The target is a DUF3499 family protein from Microbacterium, or possibly one domain of it, and the binder is a nanobody.

Target sequence: MRDRLCSKVGCAREATSTLTFDYGDQMAALGPLGRTGDPHAHDLCAIHTERMSVPKGWVVVRHETLRV

Starting nanobody: QVQLVESGGGLVQPGGSLRLSCAASGFTFSNSDMAWFRQAPGKEREGVSWLVSRSGSTTYVDSVKDRFTISRHNANNTVYLQMNMLKPEDTAIYYCAAAVFPDDDDDYSFDFYWGQGTQVTVSS

Here is the predicted structure of the unmutated complex.
């Protein structure tokens, strides 16, 4: 399985989260890293997941899934 | 300053083609995601096509897949939407959009910009 890397320019850390955008609704969704990459999503490491921000007027929806 | 200038809209018959252009300036084009959206009368704005600049990956909403092609030309800082086999349901205002990510920021932040929109009308 190939590791997915953080999308931040210059970052070589392994991604832990997937960020997707809905620009029409001014929405960003942040959730766990999926098994298959969404080609229009951004993958973020833990550091950039914590430090992610969106423009004024945008909403961030955080999706946390408890694993069994 | 960031500018997005669309062109190429117009009236076309069903089955026809149009190519939309979006000239971008005022930001680092290679570090930005570009997209096309559309809004038909009485409907909410919807995403049409998406281009992730870092990877070059492209995505399309299912209703336009295999008919529309997003591309970019880095030397001219221009994004295109080639629209083939146009149908009346493609009638809408088409918007160019950009998510611009700063290069020298330790955070993962962006600014978002819309173009003014260009009208596409497909009518027999």
């Amino acid at each position: 399985m190939r590791d997915r890397l953080c999308s931040k320019v210059g970052c070589a850390r392994e991604a832990t989260s997937t960020l997707t955008f809905d620009y029409g609704d001014q929405m960003a969704a942040l959730g766990p890293l999926g098994r298959t990459g969404d080609p229009h999503a951004h993958d973020l490491c833990a550091i950039h997941t914590e430090r992610m921000s969106v423009p004024k007027g945008w909403v961030v929806v955080r999706h946390e899934t408890l694993r069994v | 300053q960031v500018q997005l200038v669309e062109s190429g809209g117009g009236l076309v018959q069903p089955g026809g083609s149009l190519r939309l252009s979006c000239a971008a300036s005022g930001f680092t084009f290679s570090n930005s995601d570009m997209a096309w959206f559309r809004q038909a009368p009485g409907k909410e704005r919807e995403g049409v096509s998406w281009l992730v600049s870092r990877s070059g990956s492209t995505t399309y909403v299912d209703s336009v897949k295999d008919r529309f092609t997003i591309s970019r030309h880095n030397a001219n800082n221009t994004v295109y939407l080639q629209m083939n086999m146009l149908k009346p349901e493609d009638t809408a205002i088409y918007y160019c959009a950009a998510a611009v990510f700063p290069d020298d920021d330790d955070d993962y932040s962006f600014d978002f910009y819309w173009g003014q929109g260009t009208q596409v009308t497909v009518s027999s």

The target's site spans strand residues Leu19, Phe21, His42 and Leu44, helical residues Tyr23, His48 and Arg51, and loops bearing Ser7 to Val9, Pro39, His40, Met52 to Pro55, and Trp58. Numbering runs sequentially along each chain, not by an antibody scheme. All structures and binding outcomes here are computer predictions, not measurements.

Each variant mutates the template, the best design so far, and is compared with it. The first template is the starting nanobody, which has no reliably modelled position on the target.

## Variant 1

Q: What is the expected effect on binding of Asp107 to Glu, Phe110 to Tyr and Asp111 to Ser in the nanobody's CDR3?

A: Expected to diminish binding. The mutations lengthen one acid, remove another and add a hydroxyl to a ring. Neither design docks convincingly, so contacts cannot explain the drop.

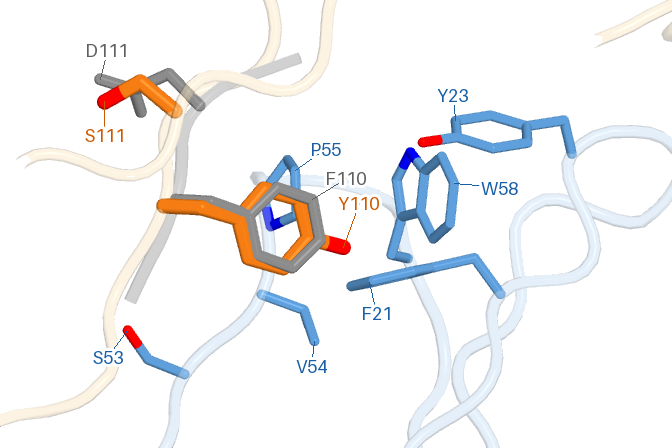
Phe110 to Tyr and Asp111 to Ser with target Phe21, Tyr23 and Trp58, showing old side chains in gray, new ones in orange and target residues in blue. Dashes in these pictures mark polar contacts in a single prediction; the text counts only contacts that most of the models share.

## Variant 2

Q: Verdict on Val52 to Leu in CDR2, with Phe101 to Leu and Asp105 to Trp in CDR3?

A: Predicted to be detrimental. Position 52 grows, 101 loses its ring and 105 trades charge for aromatic bulk, but no dependable pose emerges.

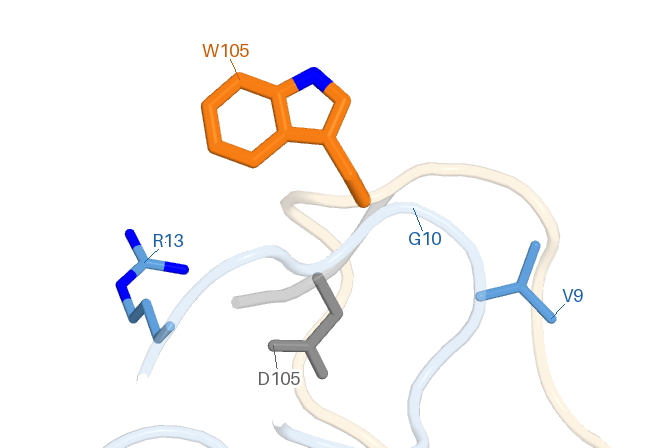
Asp105 to Trp with target Val9, Gly10 and Arg13, the old binder overlaid on the new pose.

## Variant 3

Q: How do Phe101 to Pro, Tyr108 to Phe and Ser109 to Gly, all in CDR3, look for binding?

A: Unremarkable, with predicted binding about the same. Proline restricts the backbone, glycine loosens it, and two hydroxyls disappear. Docking stays uncertain and the template stands.

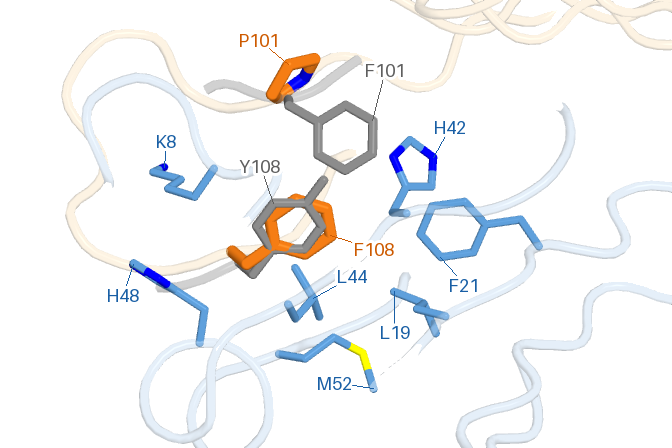
Tyr108 to Phe and Phe101 to Pro with target Lys8, Phe21 and His42.

## Variant 4

Q: What should Val52 to Asp, Phe101 to Pro and Asp105 to Glu do to binding?

A: They are expected to weaken it. CDR2 gains an acid in place of a hydrophobic group, while the already acidic CDR3 loses a ring. No trustworthy contacts show which matters.

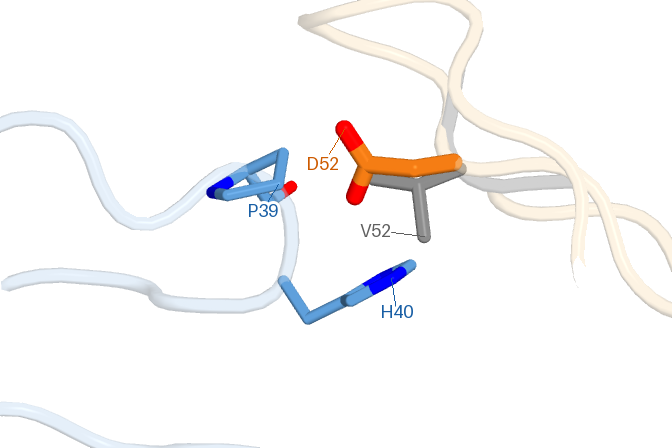
Val52 to Asp with target Pro39 and His40, the old binder overlaid on the new pose.

## Variant 5

Q: Verdict on Phe101 to Tyr, Tyr108 to Trp and Phe110 to Tyr?

A: Detrimental, by prediction. All three CDR3 positions stay aromatic while growing larger, and the nanobody's placement remains unresolved.

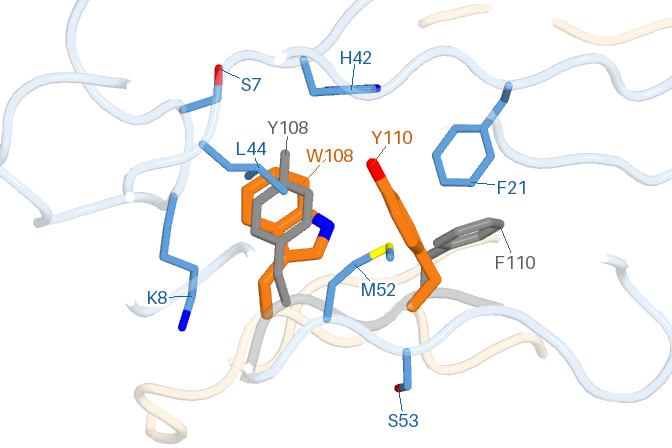
Tyr108 to Trp and Phe110 to Tyr with target Lys8, Phe21 and His42.

## Variant 6

Q: How do Asp105 to Glu, Ser109 to Tyr and Phe110 to Gly look?

A: Poor; modelled binding deteriorates. CDR3 effectively shifts a ring back one position and leaves flexible glycine in its place, without finding a credible fit.

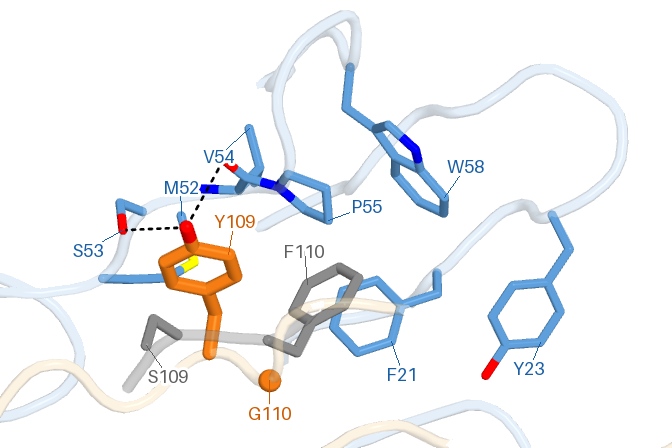
Phe110 to Gly and Ser109 to Tyr with target Phe21, Ser53 and Trp58.

## Variant 7

Q: What effect is expected from Arg54 to Trp in CDR2, with Asp106 to Phe and Tyr108 to Leu in CDR3?

A: Lower predicted binding. Two charges become rings and tyrosine becomes aliphatic, yet the greasier loops yield no clear interface.

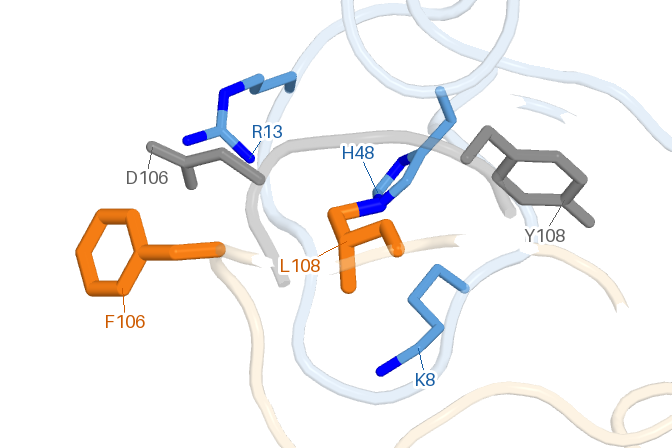
Tyr108 to Leu and Asp106 to Phe with target Lys8, Arg13 and His48, the old binder overlaid on the new pose.

## Variant 8

Q: Verdict on Trp50 to Leu in CDR2, with Tyr108 to Thr and Phe110 to Thr?

A: Computed to be detrimental. Removing three rings leaves less surface for packing, though without a reliable pose that explanation is a guess.

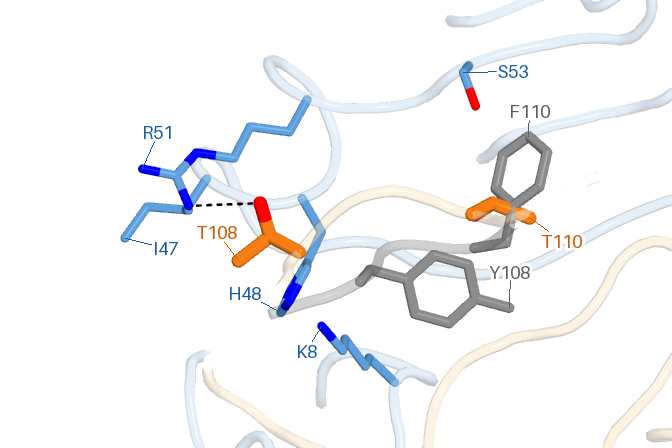
Tyr108 to Thr and Phe110 to Thr with target Lys8, His48 and Arg51, the old binder overlaid on the new pose.

## Variant 9

Q: How do Trp50 to Asn, Asp106 to Asn, Tyr108 to Phe and Phe110 to Leu look?

A: Unfavorable; predicted binding falls. The nanobody sheds two aromatic side chains, a charge and a hydroxyl, and its contacts remain too uncertain to interpret.

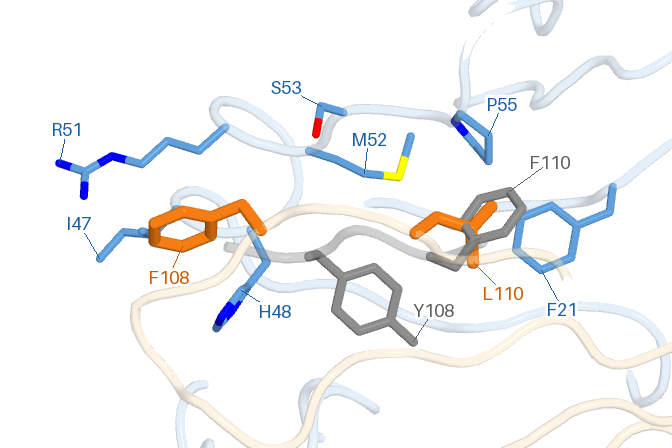
Tyr108 to Phe and Phe110 to Leu with target Phe21, His48 and Met52.

## Variant 10

Q: What is the expected effect of Asn31 to Tyr in CDR1, with Phe110 to Tyr and Phe112 to Lys in CDR3?

A: Expected to reduce binding. CDR1 gains a ring and CDR3 becomes more polar, with no settled pose to reveal a cause.

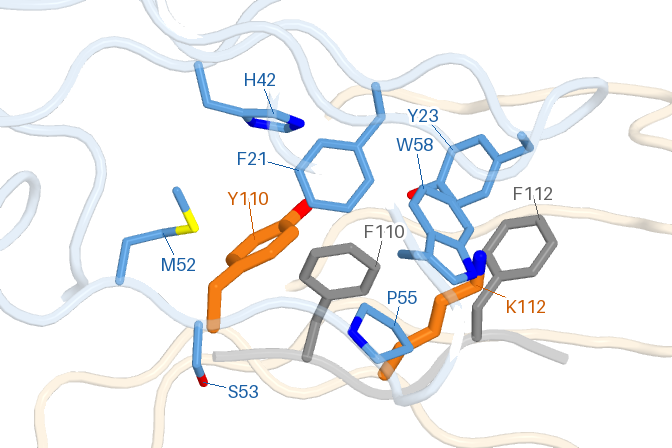
Phe110 to Tyr and Phe112 to Lys with target Tyr23, Pro55 and Trp58.

## Variant 11

Q: Verdict on Asn31 to His, Asp33 to Leu, Arg54 to Val and Phe112 to Ala?

A: Detrimental in the prediction. Across the three CDRs, two charges turn hydrophobic and a phenyl ring is removed. The docking is again too doubtful to assign blame.

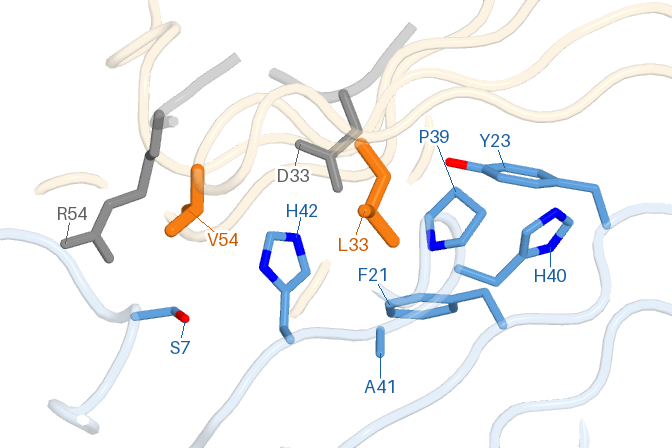
Asp33 to Leu and Arg54 to Val with target Ser7, Tyr23 and His42.

## Variant 12

Q: How do Trp50 to Leu, Arg54 to His, Ser109 to Asn and Phe110 to Thr look?

A: Poor, with weaker binding predicted. Three large side chains in CDR2 and CDR3 shrink, and no well-defined interface appears.

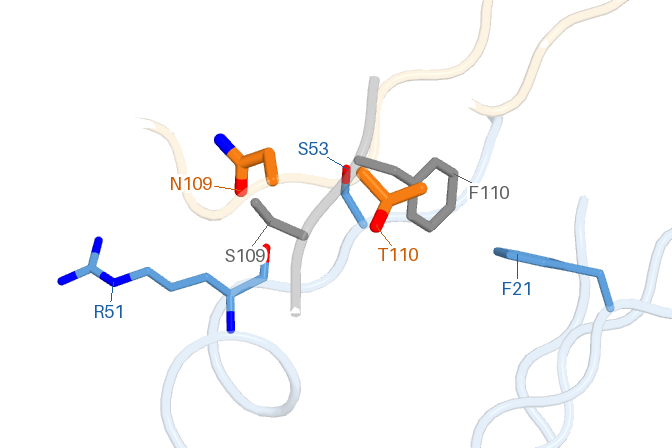
Phe110 to Thr and Ser109 to Asn with target Phe21, Arg51 and Ser53, the old binder overlaid on the new pose.

## Variant 13

Q: What should Val52 to Ile and Ser57 to Ala in CDR2, with Pro102 to Gly in CDR3, do to binding?

A: They are expected to enhance it greatly, and this variant becomes the template. The nanobody now adopts a credible pose. Ile52 rests against target His40, Ala57 meets target Pro39 and His40, and the backbone of Gly102 hydrogen-bonds to target Lys8.

The extra nonpolar character in CDR2 plausibly suits those two rings, while removing proline may let CDR3 bend toward Lys8. The three mutations arrive together, so none can claim the gain alone.

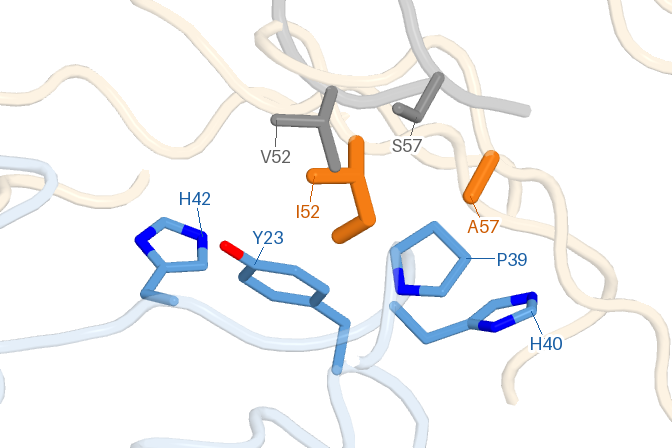
Val52 to Ile and Ser57 to Ala with target Pro39, His40 and His42.

## Variant 14

Q: Verdict on Gly102 to Ser, Ser109 to Asp and Phe112 to Leu?

A: Predicted to be detrimental, so the template stays. Ser102 keeps the backbone bond to target Lys8, and Asp109 sits closer against target Ser53. However, Phe112 lies against target Tyr23 and Trp58, whereas leucine only grazes Trp58.

Elsewhere, binder Asp105 loses its salt bridge and backbone bond to Lys8, and Asp103 leaves target Val9. In exchange, Asp104 bonds to Lys8, Asp107 pairs with target Arg51, and Phe110 reaches Tyr23. The reshuffled loop may fit less well on this template, but the mixed contacts single out no cause.

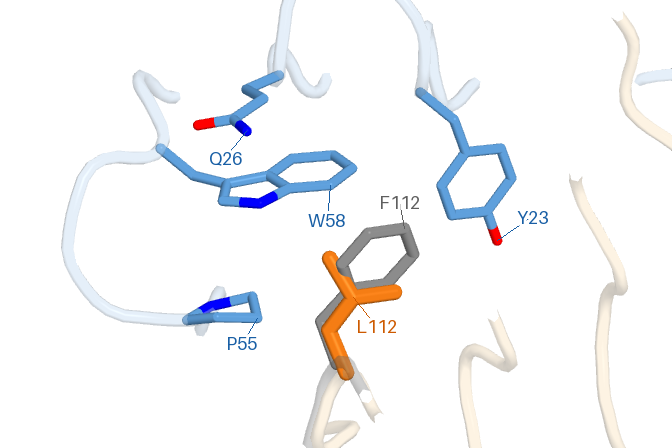
Phe112 to Leu with target Tyr23, Pro55 and Trp58.

## Variant 15

Q: How do Trp50 to Glu, Gly102 to Glu and Asp107 to Gln look?

A: Unremarkable, with modelled binding essentially unchanged and the template retained. Trp50 covers target Asp22, Tyr23 and Gly24, while glutamate touches only Tyr23. Positions 102 and 107 keep their bonds to target Lys8, as suits bonds made through the backbone. Gln107 adds packing against target Arg51, and binder Asp106 swaps packing there for a backbone hydrogen bond. These gains may offset the lost tryptophan surface.

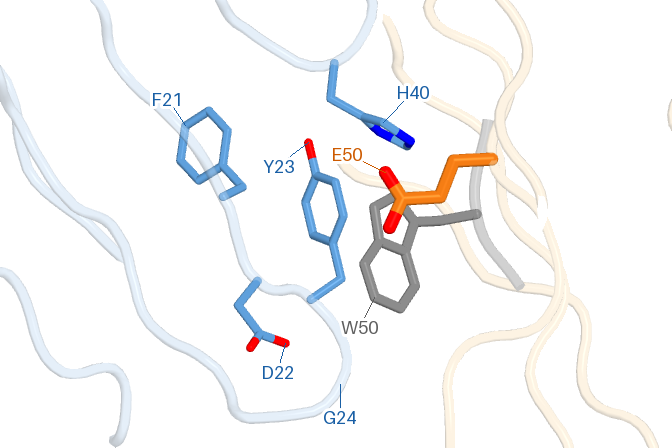
Trp50 to Glu with target Asp22, Tyr23 and Gly24.

## Variant 16

Q: What is the expected effect of Ile52 to Ser, Arg54 to Val and Phe112 to Met?

A: Expected to diminish binding, so none is kept. Ser52 gives up isoleucine's packing on target His40 and merely brushes Pro39 and His42. Val54 keeps the contact with target Ser7 and adds His42, while Met112 preserves those with Tyr23 and Trp58. Binder Trp50 also slips off target Asp22 and Gly24, and Asp103 off Val9. Looser CDR2 packing in this combination is a possible cause.

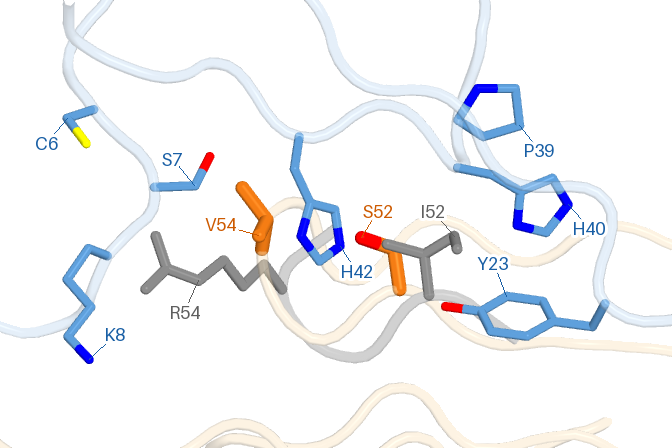
Arg54 to Val and Ile52 to Ser with target Ser7, His40 and His42.

## Variant 17

Q: Verdict on Ile52 to Phe and Thr59 to Tyr in CDR2, with Ala99 to Trp and Phe110 to Tyr in CDR3?

A: Predicted to be severely detrimental; the template stays. The variant no longer docks reliably. In the template, Ile52 packs against target His40, Thr59 skims it, Ala99 meets Tyr23, and Phe110 nestles among Phe21, Val54, Pro55 and Trp58. Three new rings may overcrowd the interface, and a hydroxyl may suit Phe110's nonpolar surroundings poorly, but these effects cannot be separated.

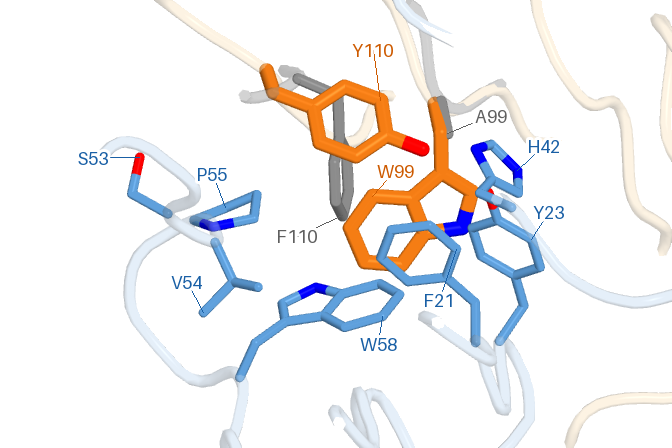
Phe110 to Tyr and Ala99 to Trp with target Phe21, Tyr23 and Trp58, the variant overlaid on the earlier design's pose.

## Variant 18

Q: How do Ile52 to Ser, Ala99 to Met and Ser109 to Asp look?

A: Promising: predicted binding improves, and this becomes the template. Where Ala99 reaches only target Tyr23, methionine also reaches Phe21, Pro55 and Trp58. Its flexible, nonpolar chain probably molds to these rings. Asp109 turns a faint contact with target Ser53 into a hydrogen bond, and Ser52 maintains packing on His40.

Binder Ala35 gains contact with Tyr23, Thr59 with His40, and Arg54 bonds to the backbone of target Ala41. Meanwhile, Asp33 lets go of Tyr23, and Trp50 of Asp22. Since Ser52 and Asp109 each appear in an earlier losing variant, Met99 is the likeliest contributor, though it is never tested alone.

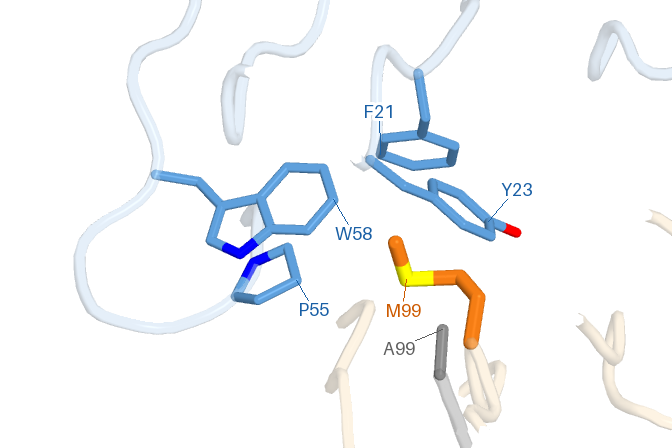
Ala99 to Met with target Phe21, Tyr23, Pro55 and Trp58.

## Variant 19

Q: What should Arg54 to Val, Gly102 to Ser, Asp107 to Val and Phe112 to Leu do to binding?

A: They are expected to enhance it, and all four are carried forward. Val54 trades arginine's bond to target Ala41 for packing on His42, keeping Ser7. Positions 102 and 107, in only slight contact with target Lys8 in the template, now both bond to it through their backbones. Leu112 holds target Tyr23 and Trp58 but loses Pro55.

Binder Trp50 gains His40, Phe101 gains Phe21, and the Asp105 backbone bonds to His48, while Met99 loses Pro55 and Phe110 loses Leu19 and His42. Better seating of CDR3 around Lys8 may explain the improvement. Val54, Ser102 and Leu112 all feature in earlier losing variants, so their value probably depends on context.

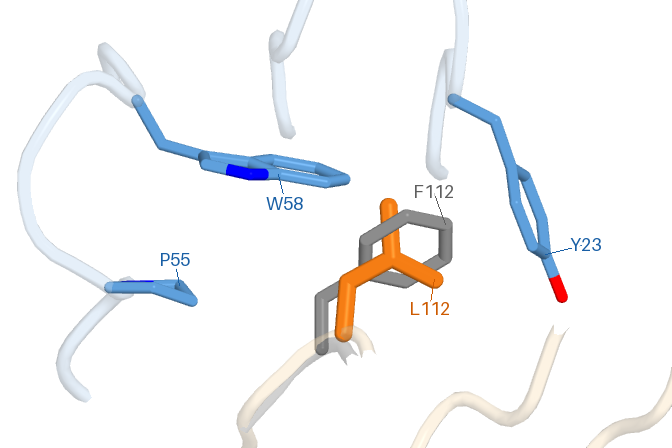
Phe112 to Leu with target Tyr23, Pro55 and Trp58.

## What the target wants

Variant 19 is the best design, predicted to bind far better than the start, with a moderately confident interface.

Final sequence: QVQLVESGGGLVQPGGSLRLSCAASGFTFSNSDMAWFRQAPGKEREGVSWLSSVSGATTYVDSVKDRFTISRHNANNTVYLQMNMLKPEDTAIYYCAAMVFSDDDDVYDFDLYWGQGTQVTVSS

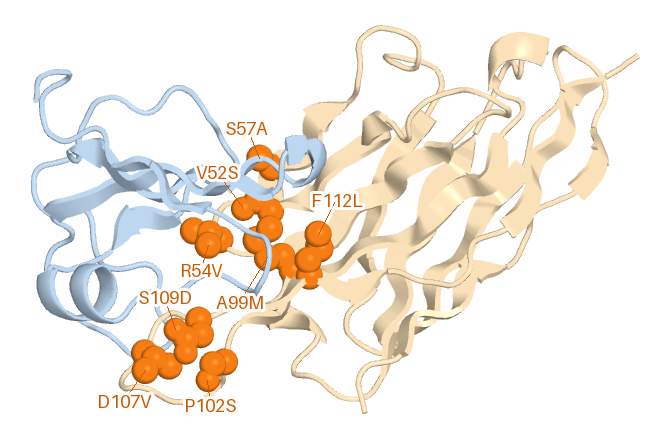
The final complex, with the target in pale blue, the binder in pale orange and side chains that differ from the start as orange spheres.

The predictions favor nonpolar coverage of target Phe21, Tyr23 and Trp58. The binder supplies flexible Met99, aromatic Phe101 and Phe110, and Leu112, with Ala35, Trp50 and framework Phe37 also surrounding Tyr23. Binder Tyr108 is another anchor: it packs among target Lys8, Leu19, His42, Leu44, His48 and Met52, hydrogen-bonds to His42, and pairs backbone to backbone with Arg51 and Ser53. Beside it, Asp109 accepts hydrogen bonding from Ser53.

Target Lys8 is held by the binder's backbone at 102, 104 and 107, so loop shape appears to matter more there than charge. Around target Pro39, His40 and His42, the predictions favor compact CDR2 residues: Ser52, Val54 and Ala57 for packing, and Ser55 and Thr59 for hydrogen bonds. Asp33 in CDR1 adds a bond to His42.

They argue against proline at 102, against crowding 52, 59 and 99 with rings all at once, and against replacing Tyr108 or Phe110. No variant altering Tyr108 improves, and every variant altering Phe110 fares worse. These cautions all rest on combined mutations, many without a reliable pose.